Side-chain swaps in a nanobody designed against the AP complex sigma subunit

The target was the sigma subunit of an adaptor protein (AP) complex from Apocrita, possibly a single domain of it. The site combined a helix bearing both leucines and charged residues with neighbouring strands and loops.

Target sequence: MQFMLLFSRQGKLRLQKWYVAHPDKLKKKITRELITTILARKPKMSSFLEWKDVKVVYKRYASLYFCCAIEQNDNELLTLEIIHRYVELLDKYFGSVCELDIIFNFEKAYFILDELLVGGEIQETSKKNVLKAIAAQDLLQEEETPQGFFEDHGLG

Starting nanobody sequence: QVQLQESGGGLVQAGGSLRLSCAASGSISDIDAMGWYRQAPGKQRELVAVILDKETNYADSVKGRFTISRDNAKNTVYLQMDSLRPEDTAVYYCNALDDDGTLPEYWGQGTQVTVSS

Modelled complex:
Amino acid sequence: MQFMLLFSRQGKLRLQKWYVAHPDKLKKKITRELITTILARKPKMSSFLEWKDVKVVYKRYASLYFCCAIEQNDNELLTLEIIHRYVELLDKYFGSVCELDIIFNFEKAYFILDELLVGGEIQETSKKNVLKAIAAQDLLQEEETPQGFFEDHGLG
Amino acid sequence: QVQLQESGGGLVQAGGSLRLSCAASGSISDIDAMGWYRQAPGKQRELVAVILDKETNYADSVKGRFTISRDNAKNTVYLQMDSLRPEDTAVYYCNALDDDGTLPEYWGQGTQVTVSS
């Protein structure tokens, strides 16, 4: 996988994860052109498209588009499964995920993605294990505040 | 190990129909998703259709003509190909993802479909 984009129906980028190195100017150009291309497609068109030198797999869930660019020898079925699992994880964490959840919790959305993928390859397929890692991270972030959660549990 | 076996390929006239089958066997944990790819001579392998949980998705070139379906009890996927065209001529490959905790992908050996004008 070269990159994943999340964007709104209006073409507003909400999340971007790049697994290939590009100058920021090129990333912005790729993003703008790809979003424009996907949004011009009719709703009945395939979730799979050839775009420049890459294959693109995209899917709409509610108000968000999930888009992955992959190499010609990469598997579109696996890529679609990755999108489905990421949406399921976001739904389980946020409770019926919407665009505003991503906007206001972008760090958590990135963390969930990073638990699922490493270097653009699937790392963990168990939704339970991914949610467990997220819960552990939430606990550590609470400890970085002055609230002292370990004192509340009575543990040393 | 999962093994995939395609069947149902052959020679058919343009406008005709074929039904492909792909049965999964071996050490199966939970076949998560299945699909069909095809490769014409001198071309790269391309996606045709996929079935993932309750959803199906098709390449634009086959949408409305091909139908993918699955029998979960038999770990078998089907591709009903209607209104066949000469450009559908290719070797058709079955692909499956088994959820053993790592989602390994498996491929069949392929079945030839030839559409004559």
């Amino acid at each position: 996988m070269q990159f994943m984009l999340l964007f709104s129906r209006q073409g507003k980028l909400r999340l971007q994860k790049w697994y290939v190195a590009h100058p920021d100017k090129l990333k912005k150009k790729i993003t703008r052109e790809l979003i424009t291309t996907i949004l011009a497609r009719k709703p009945k068109m395939s979730s799979f498209l050839e775009w420049k030198d890459v294959k693109v797999v995209y899917k709409r869930y509610a108000s968000l588009y999930f888009c992955c660019a992959i190499e010609q020898n990469d598997n579109e079925l696996l890529t679609l499964e990755i999108i489905h699992r990421y949406v399921e994880l976001l739904d389980k964490y946020f409770g019926s995920v919407c665009e505003l959840d991503i906007i206001f919790n972008f760090e958590k959305a990135y963390f969930i993605l990073d638990e699922l993928l490493v270097g653009g390859e699937i790392q963990e397929t168990s939704k339970k294990n991914v949610l467990k890692a997220i819960a552990a991270q939430d606990l550590l972030q609470e400890e970085e505040t002055p609230q002292g959660f370990f004192e509340d549990h009575g543990l040393g | 190990q999962v093994q995939l076996q395609e069947s149902g390929g052959g020679l058919v006239q343009a406008g005709g129909s074929l039904r492909l089958s792909c049965a999964a066997s071996g050490s199966i944990s939970d076949i998560d998703a299945m699909g069909w790819y095809r490769q014409a001579p001198g071309k790269q392998r391309e996606l045709v259709a996929v079935i993932l949980d309750k959803e199906t998705n098709y390449a634009d070139s086959v949408k409305g003509r091909f139908t993918i379906s699955r029998d979960n009890a038999k770990n078998t996927v089907y591709l009903q190909m209607d209104s066949l065209r000469p450009e559908d001529t290719a070797v058709y490959y079955c692909n499956a993802l088994d959820d053993d905790g790592t989602l390994p992908e498996y491929w069949g050996q392929g079945t030839q479909v030839t559409v004559s004008s």

Residues were numbered sequentially along each chain, not by an antibody scheme. All structures and binding outcomes were computational estimates, and none was measured. Each mutant was built on the best design so far and compared with it.

The mutant with methionine in place of Ala33 and serine in place of Ala59 was predicted to bind far worse. In CDR1, Ala33 had rested against target Leu77, while Ala59 in CDR2 only grazed target Ser46. Methionine may have been too bulky beside Leu77, but no reliable complex emerged to show this.

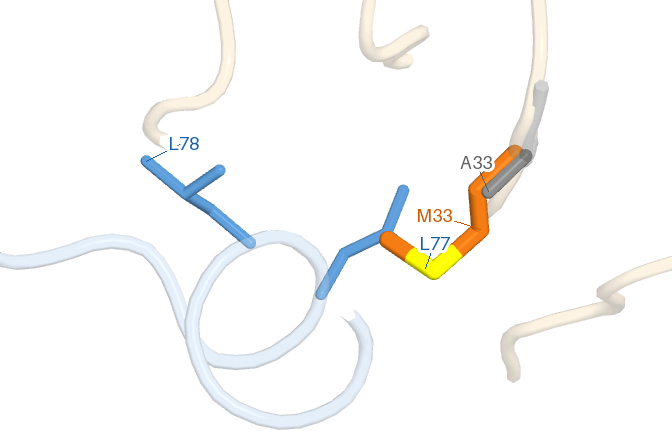
Methionine (orange) in place of Ala33 (gray), overlaid on the earlier pose, with target Leu77 and Leu78 in blue. The close-ups each come from a single predicted structure, whose polar contacts are dashed; the text counts only contacts that most of the models share.

With histidine in place of both Leu52 and Glu55, computed affinity fell sharply. These CDR2 residues had done different jobs: Leu52 lay against target Leu80, Glu81 and His84, and Glu55 formed a salt bridge with target Lys59. Histidine could not supply that negative charge, a possible cause, although the mutant's placement was uncertain.

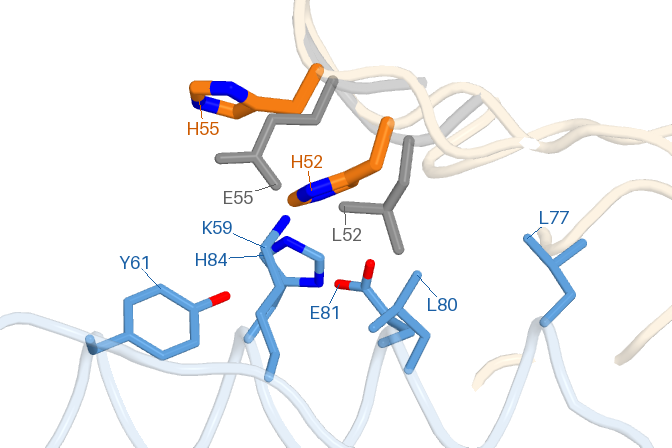
Histidines in place of Leu52 and Glu55, near target Lys59, Leu80, Glu81 and His84.

Histidine in place of Asn95, with threonine in place of Gly101, gave much looser predicted binding. In CDR3, Asn95 had hydrogen-bonded to target Asn75, and the Gly101 backbone to target Thr125. Larger side chains may have disturbed these bonds, but the model was too uncertain to tell.

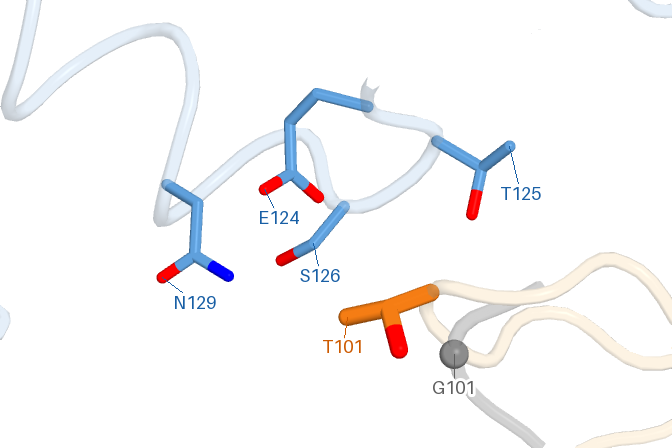
Threonine in place of Gly101, near target Glu124, Thr125 and Ser126.

Introducing lysine in place of Val50 and leucine in place of Glu105 severely impaired modelled binding. Val50 in CDR2 had touched target Phe48 and Leu77, and Glu105 in CDR3 had hydrogen-bonded to target Asn75. No dependable pose was found, though a charge on a hydrophobic patch and the loss of a polar partner were both plausible costs.

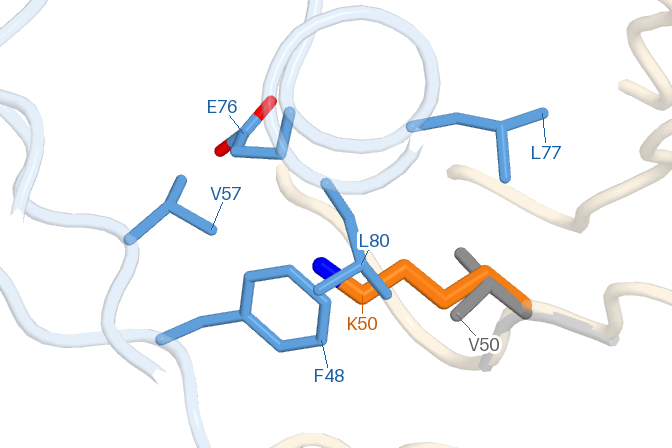
Lysine in place of Val50, overlaid on the earlier pose, near target Phe48, Leu77 and Leu80.

The next mutant carried glycine in place of Asp32, phenylalanine in place of Leu97 and tyrosine in place of Leu103. Predicted binding suffered greatly. Asp32 in CDR1 had paired with target Arg85, and the CDR3 leucines had together covered target Leu77, Leu78, Glu81, Arg85 and Thr125. The mutant could not be placed reliably, so crowding by the new rings remained a conjecture.

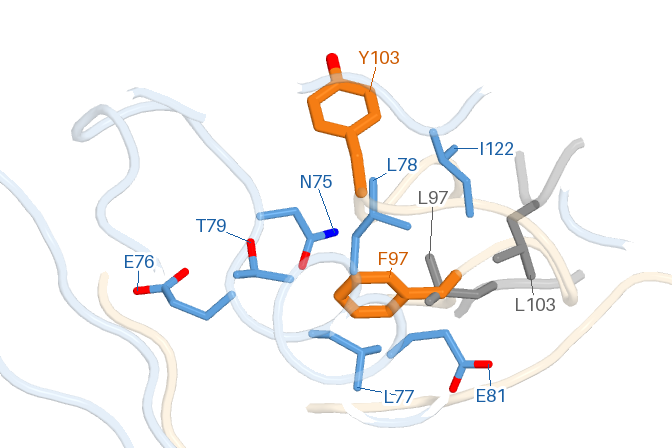
Tyrosine in place of Leu103 and phenylalanine in place of Leu97, overlaid on the earlier pose, near target Leu77, Leu78, Glu81 and Ile122.

With arginine in place of Asp53, phenylalanine in place of Leu103 and aspartate in place of Glu105, binding was expected to strengthen. In CDR2, Asp53 had faced the like charge of target Glu88. Arginine instead formed salt bridges with target Glu81 and Glu88 and leaned on His84, despite the nearby positive Arg85 and Lys127. Phe103 kept the leucine's contacts and added target Glu81, while Asp105 retained the hydrogen bond to target Asn75 but lost its packing there. Binder Asn57 lost its bond to the target Ser47 backbone. Better charge matching and broader packing probably outweighed these losses, and all three swaps were carried forward.

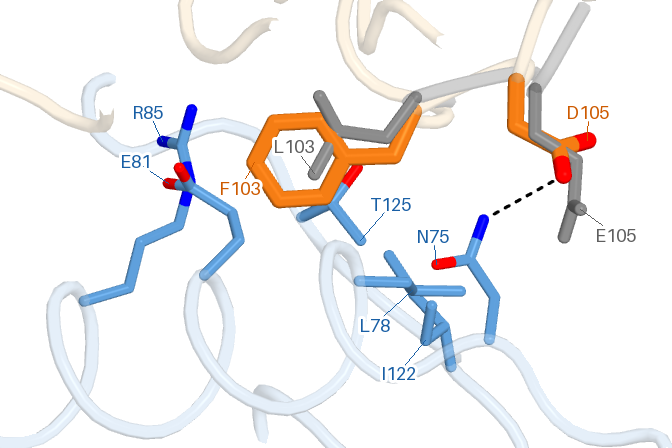
Phenylalanine in place of Leu103 and aspartate in place of Glu105, near target Asn75, Leu78, Glu81, Arg85 and Thr125.

The mutant with tryptophan in place of Asp32 and tyrosine in place of Asn57 was predicted to bind far worse. Asp32 had bridged to target Arg85, and Asn57 in CDR2 had hydrogen-bonded to target Ser47 and touched Phe48. Either ring may have been too large, but no trustworthy structure was obtained.

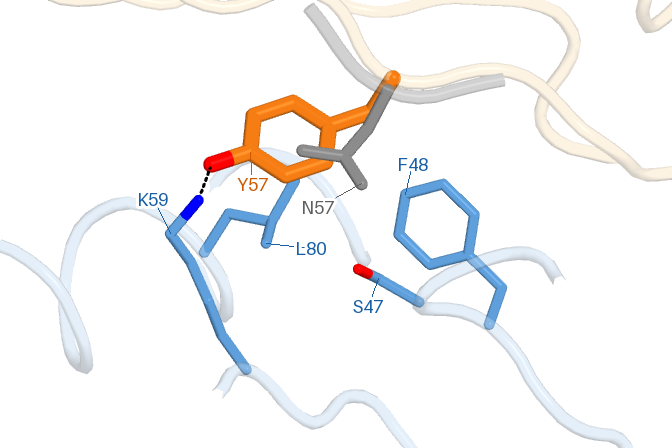
Tyrosine in place of Asn57, near target Ser47, Phe48, Lys59 and Leu80.

With phenylalanine in place of Leu52, lysine in place of Ala59 and serine in place of Asn95, computed affinity dropped steeply. Phe52 met the same target residues as leucine, and Lys59 still only brushed target Ser46, but Ser95 lost the hydrogen bond to target Asn75. Binder Tyr37 also lost its bonds to the backbone of target Glu76 and Leu77, and binder Asp32 its salt bridge. These polar losses apparently outweighed new contacts made by binder Val50, Arg53 and Asn57.

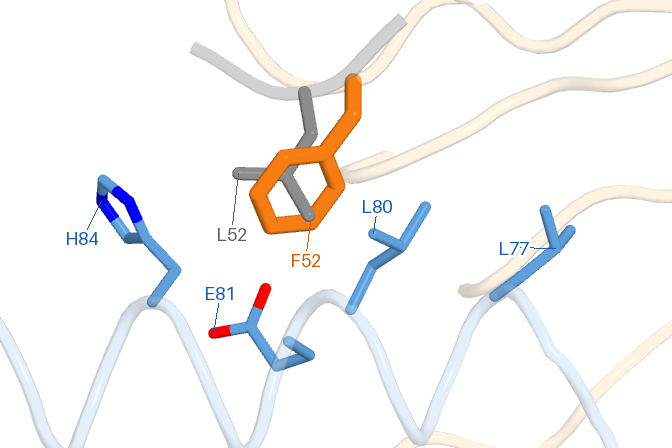
Phenylalanine in place of Leu52, near target Leu77, Leu80, Glu81 and His84.

Serine in place of Tyr58, with glutamine in place of Asp105, gave tighter predicted binding. Position 58 in CDR2 bonded to target Ser46 through its backbone, which serine did as well. The longer Gln105 kept the hydrogen bond to target Asn75 and restored packing against it, and binder Lys63 gained contact with target Met45. This added packing may have explained the gain, and both swaps were kept.

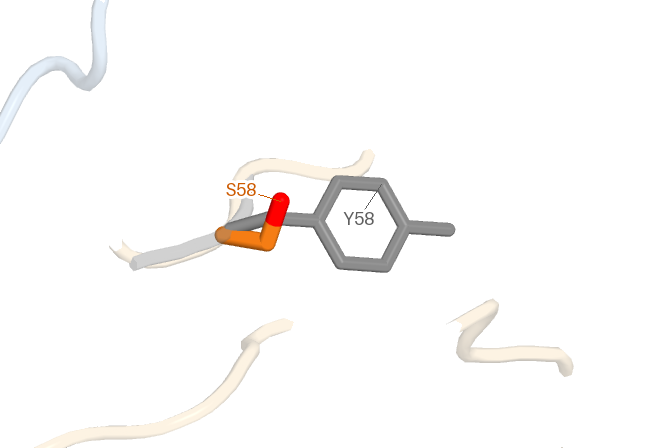
Serine in place of Tyr58, with no target residue near enough to be drawn.

Introducing phenylalanine in place of Asn57 and glutamate in place of Asp98 severely impaired modelled binding. The ring reached target Lys59 and Leu80 but gave up the hydrogen bonds to Ser47, and binder Val50 lost contact with target Phe48. Position 98 in CDR3 made no lasting target contact in either form, so the contacts did not explain any share it had.

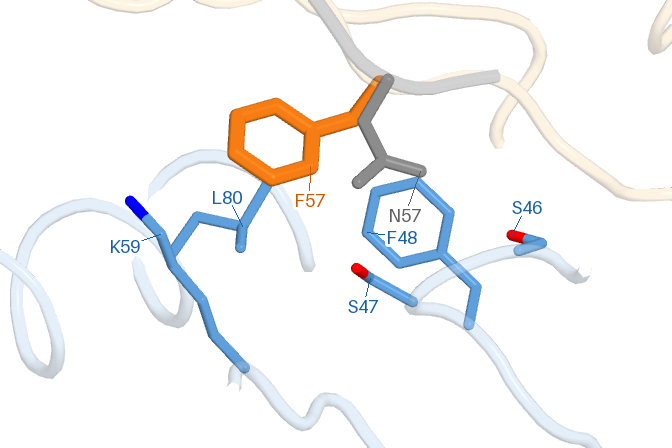
Phenylalanine in place of Asn57, near target Ser47, Phe48, Lys59 and Leu80.

Another mutant paired leucine in place of Ser29 with phenylalanine in place of Asn57. Predicted binding suffered, though less severely. Position 29 in CDR1 had no steady contact before or after. The bonds to target Ser47 and the contact between binder Val50 and target Phe48 again disappeared, suggesting that extra hydrophobic contact at position 57 was a poor trade.

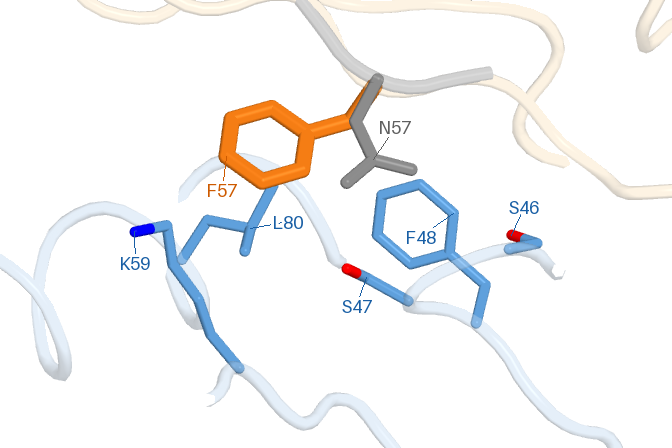
Phenylalanine in place of Asn57, with target Ser46, Ser47, Phe48, Lys59 and Leu80.

With leucine in place of both Asp32 and Arg53, and aspartate in place of Ser58, binding was expected to weaken greatly. Leu32 replaced a charge repulsion with packing against target Glu81, and Asp58 gained a salt bridge to target Lys59. However, Leu53 lost the arginine's links to target Glu81, His84 and Glu88, and binder Leu52, Lys63 and Leu97 each lost packing. Removing the arginine was a likely cost, although it was not tested alone.

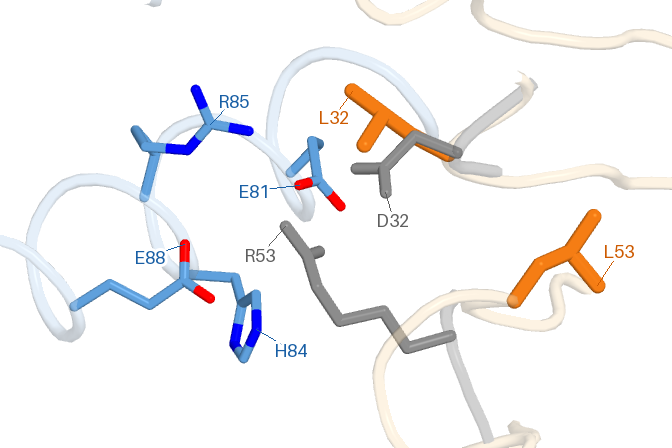
Leucines in place of Arg53 and Asp32, near target Glu81, His84, Arg85 and Glu88.

The mutant with phenylalanine in place of Asn57 and isoleucine in place of Phe103 was predicted to bind far worse. Phe57 again lacked the bonds to target Ser47, and binder Val50 again left target Phe48. The smaller Ile103 held target Leu78, Arg85 and Ile122 but no longer reached Glu81 or Thr125, which may have compounded the loss.

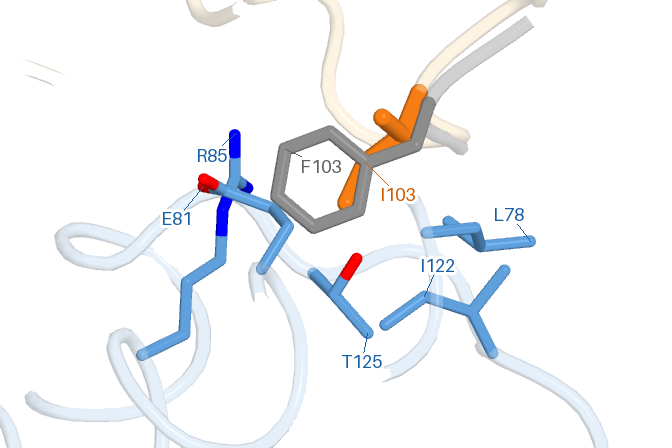
Isoleucine in place of Phe103, near target Leu78, Glu81, Arg85, Ile122 and Thr125.

With glutamine in place of Val50 and alanine in place of Gly101, computed affinity fell sharply. No reliable complex emerged. As with the earlier swaps at these positions, a polar side chain may have suited target Phe48 and Leu77 poorly, and the backbone bond to target Thr125 may have needed glycine.

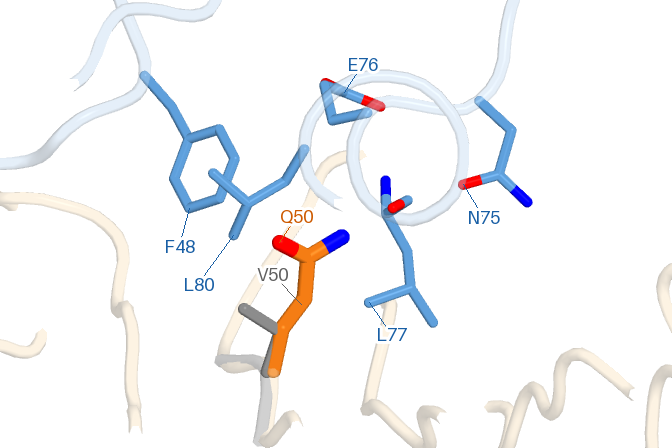
Glutamine in place of Val50, overlaid on the earlier pose, near target Phe48, Leu77 and Leu80.

Aspartate in place of Asn57, with histidine in place of Pro104, gave tighter predicted binding. Unlike phenylalanine, the small, polar Asp57 kept the hydrogen bonds to target Ser47, and it still touched Phe48. Position 104 in CDR3 made no steady target contact in either form. The contacts did not explain the improvement, and both swaps were kept.

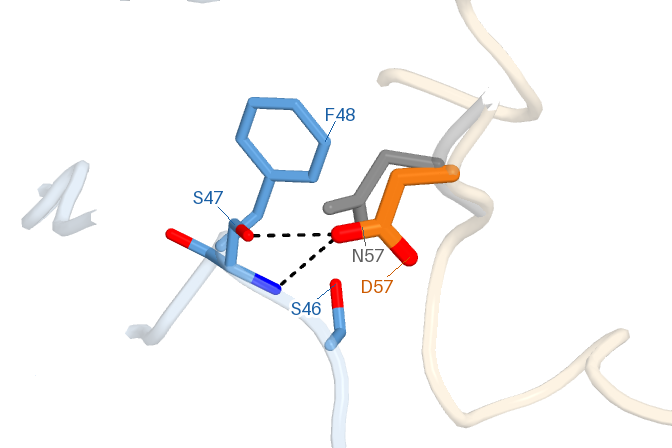
Aspartate in place of Asn57, near target Ser46, Ser47 and Phe48.

This mutant was the best overall, with a confidently modelled interface and far better predicted binding than the starting nanobody. It differed from the start by Arg53, Asp57, Ser58, Phe103, His104 and Gln105.

Final sequence: QVQLQESGGGLVQAGGSLRLSCAASGSISDIDAMGWYRQAPGKQRELVAVILRKETDSADSVKGRFTISRDNAKNTVYLQMDSLRPEDTAVYYCNALDDDGTFHQYWGQGTQVTVSS

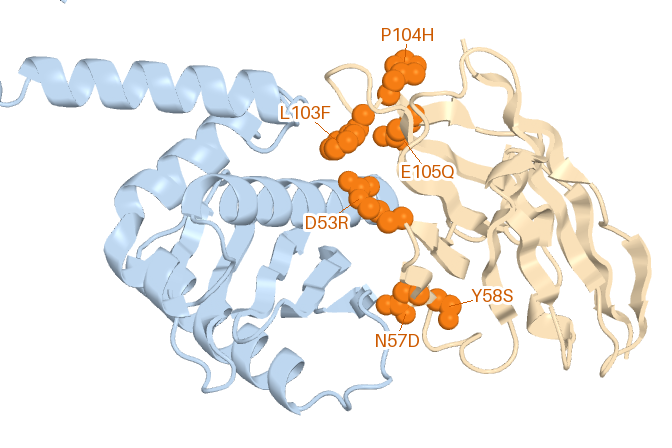
The final complex, with the target pale blue, the binder pale orange and the side chains changed from the start as orange spheres.

Because swaps always came in groups, preferences at single positions remained inferences. The predictions favored a hydrophobic centre, with binder Ala33, Leu47, Val50, Leu52 and Leu97 over target Phe48, Leu77, Leu78 and Leu80, and phenylalanine at 103 spanning the helix and the Thr125 loop. Around it they favored complementary charges: binder Arg53, Glu55, Asp60 and Asp99 opposite target Glu88, Lys59, Arg41 and Arg85, respectively. They also favored a small hydrogen-bond acceptor at binder position 57 for target Ser47, glycine at 101, and the polar Tyr37, Asn95 and Gln105 around target Asn75. They disfavored designs with aromatic rings at binder position 57, polar or charged residues at 50, added bulk at 33 or 101, or replacements for Asn95 or Arg53.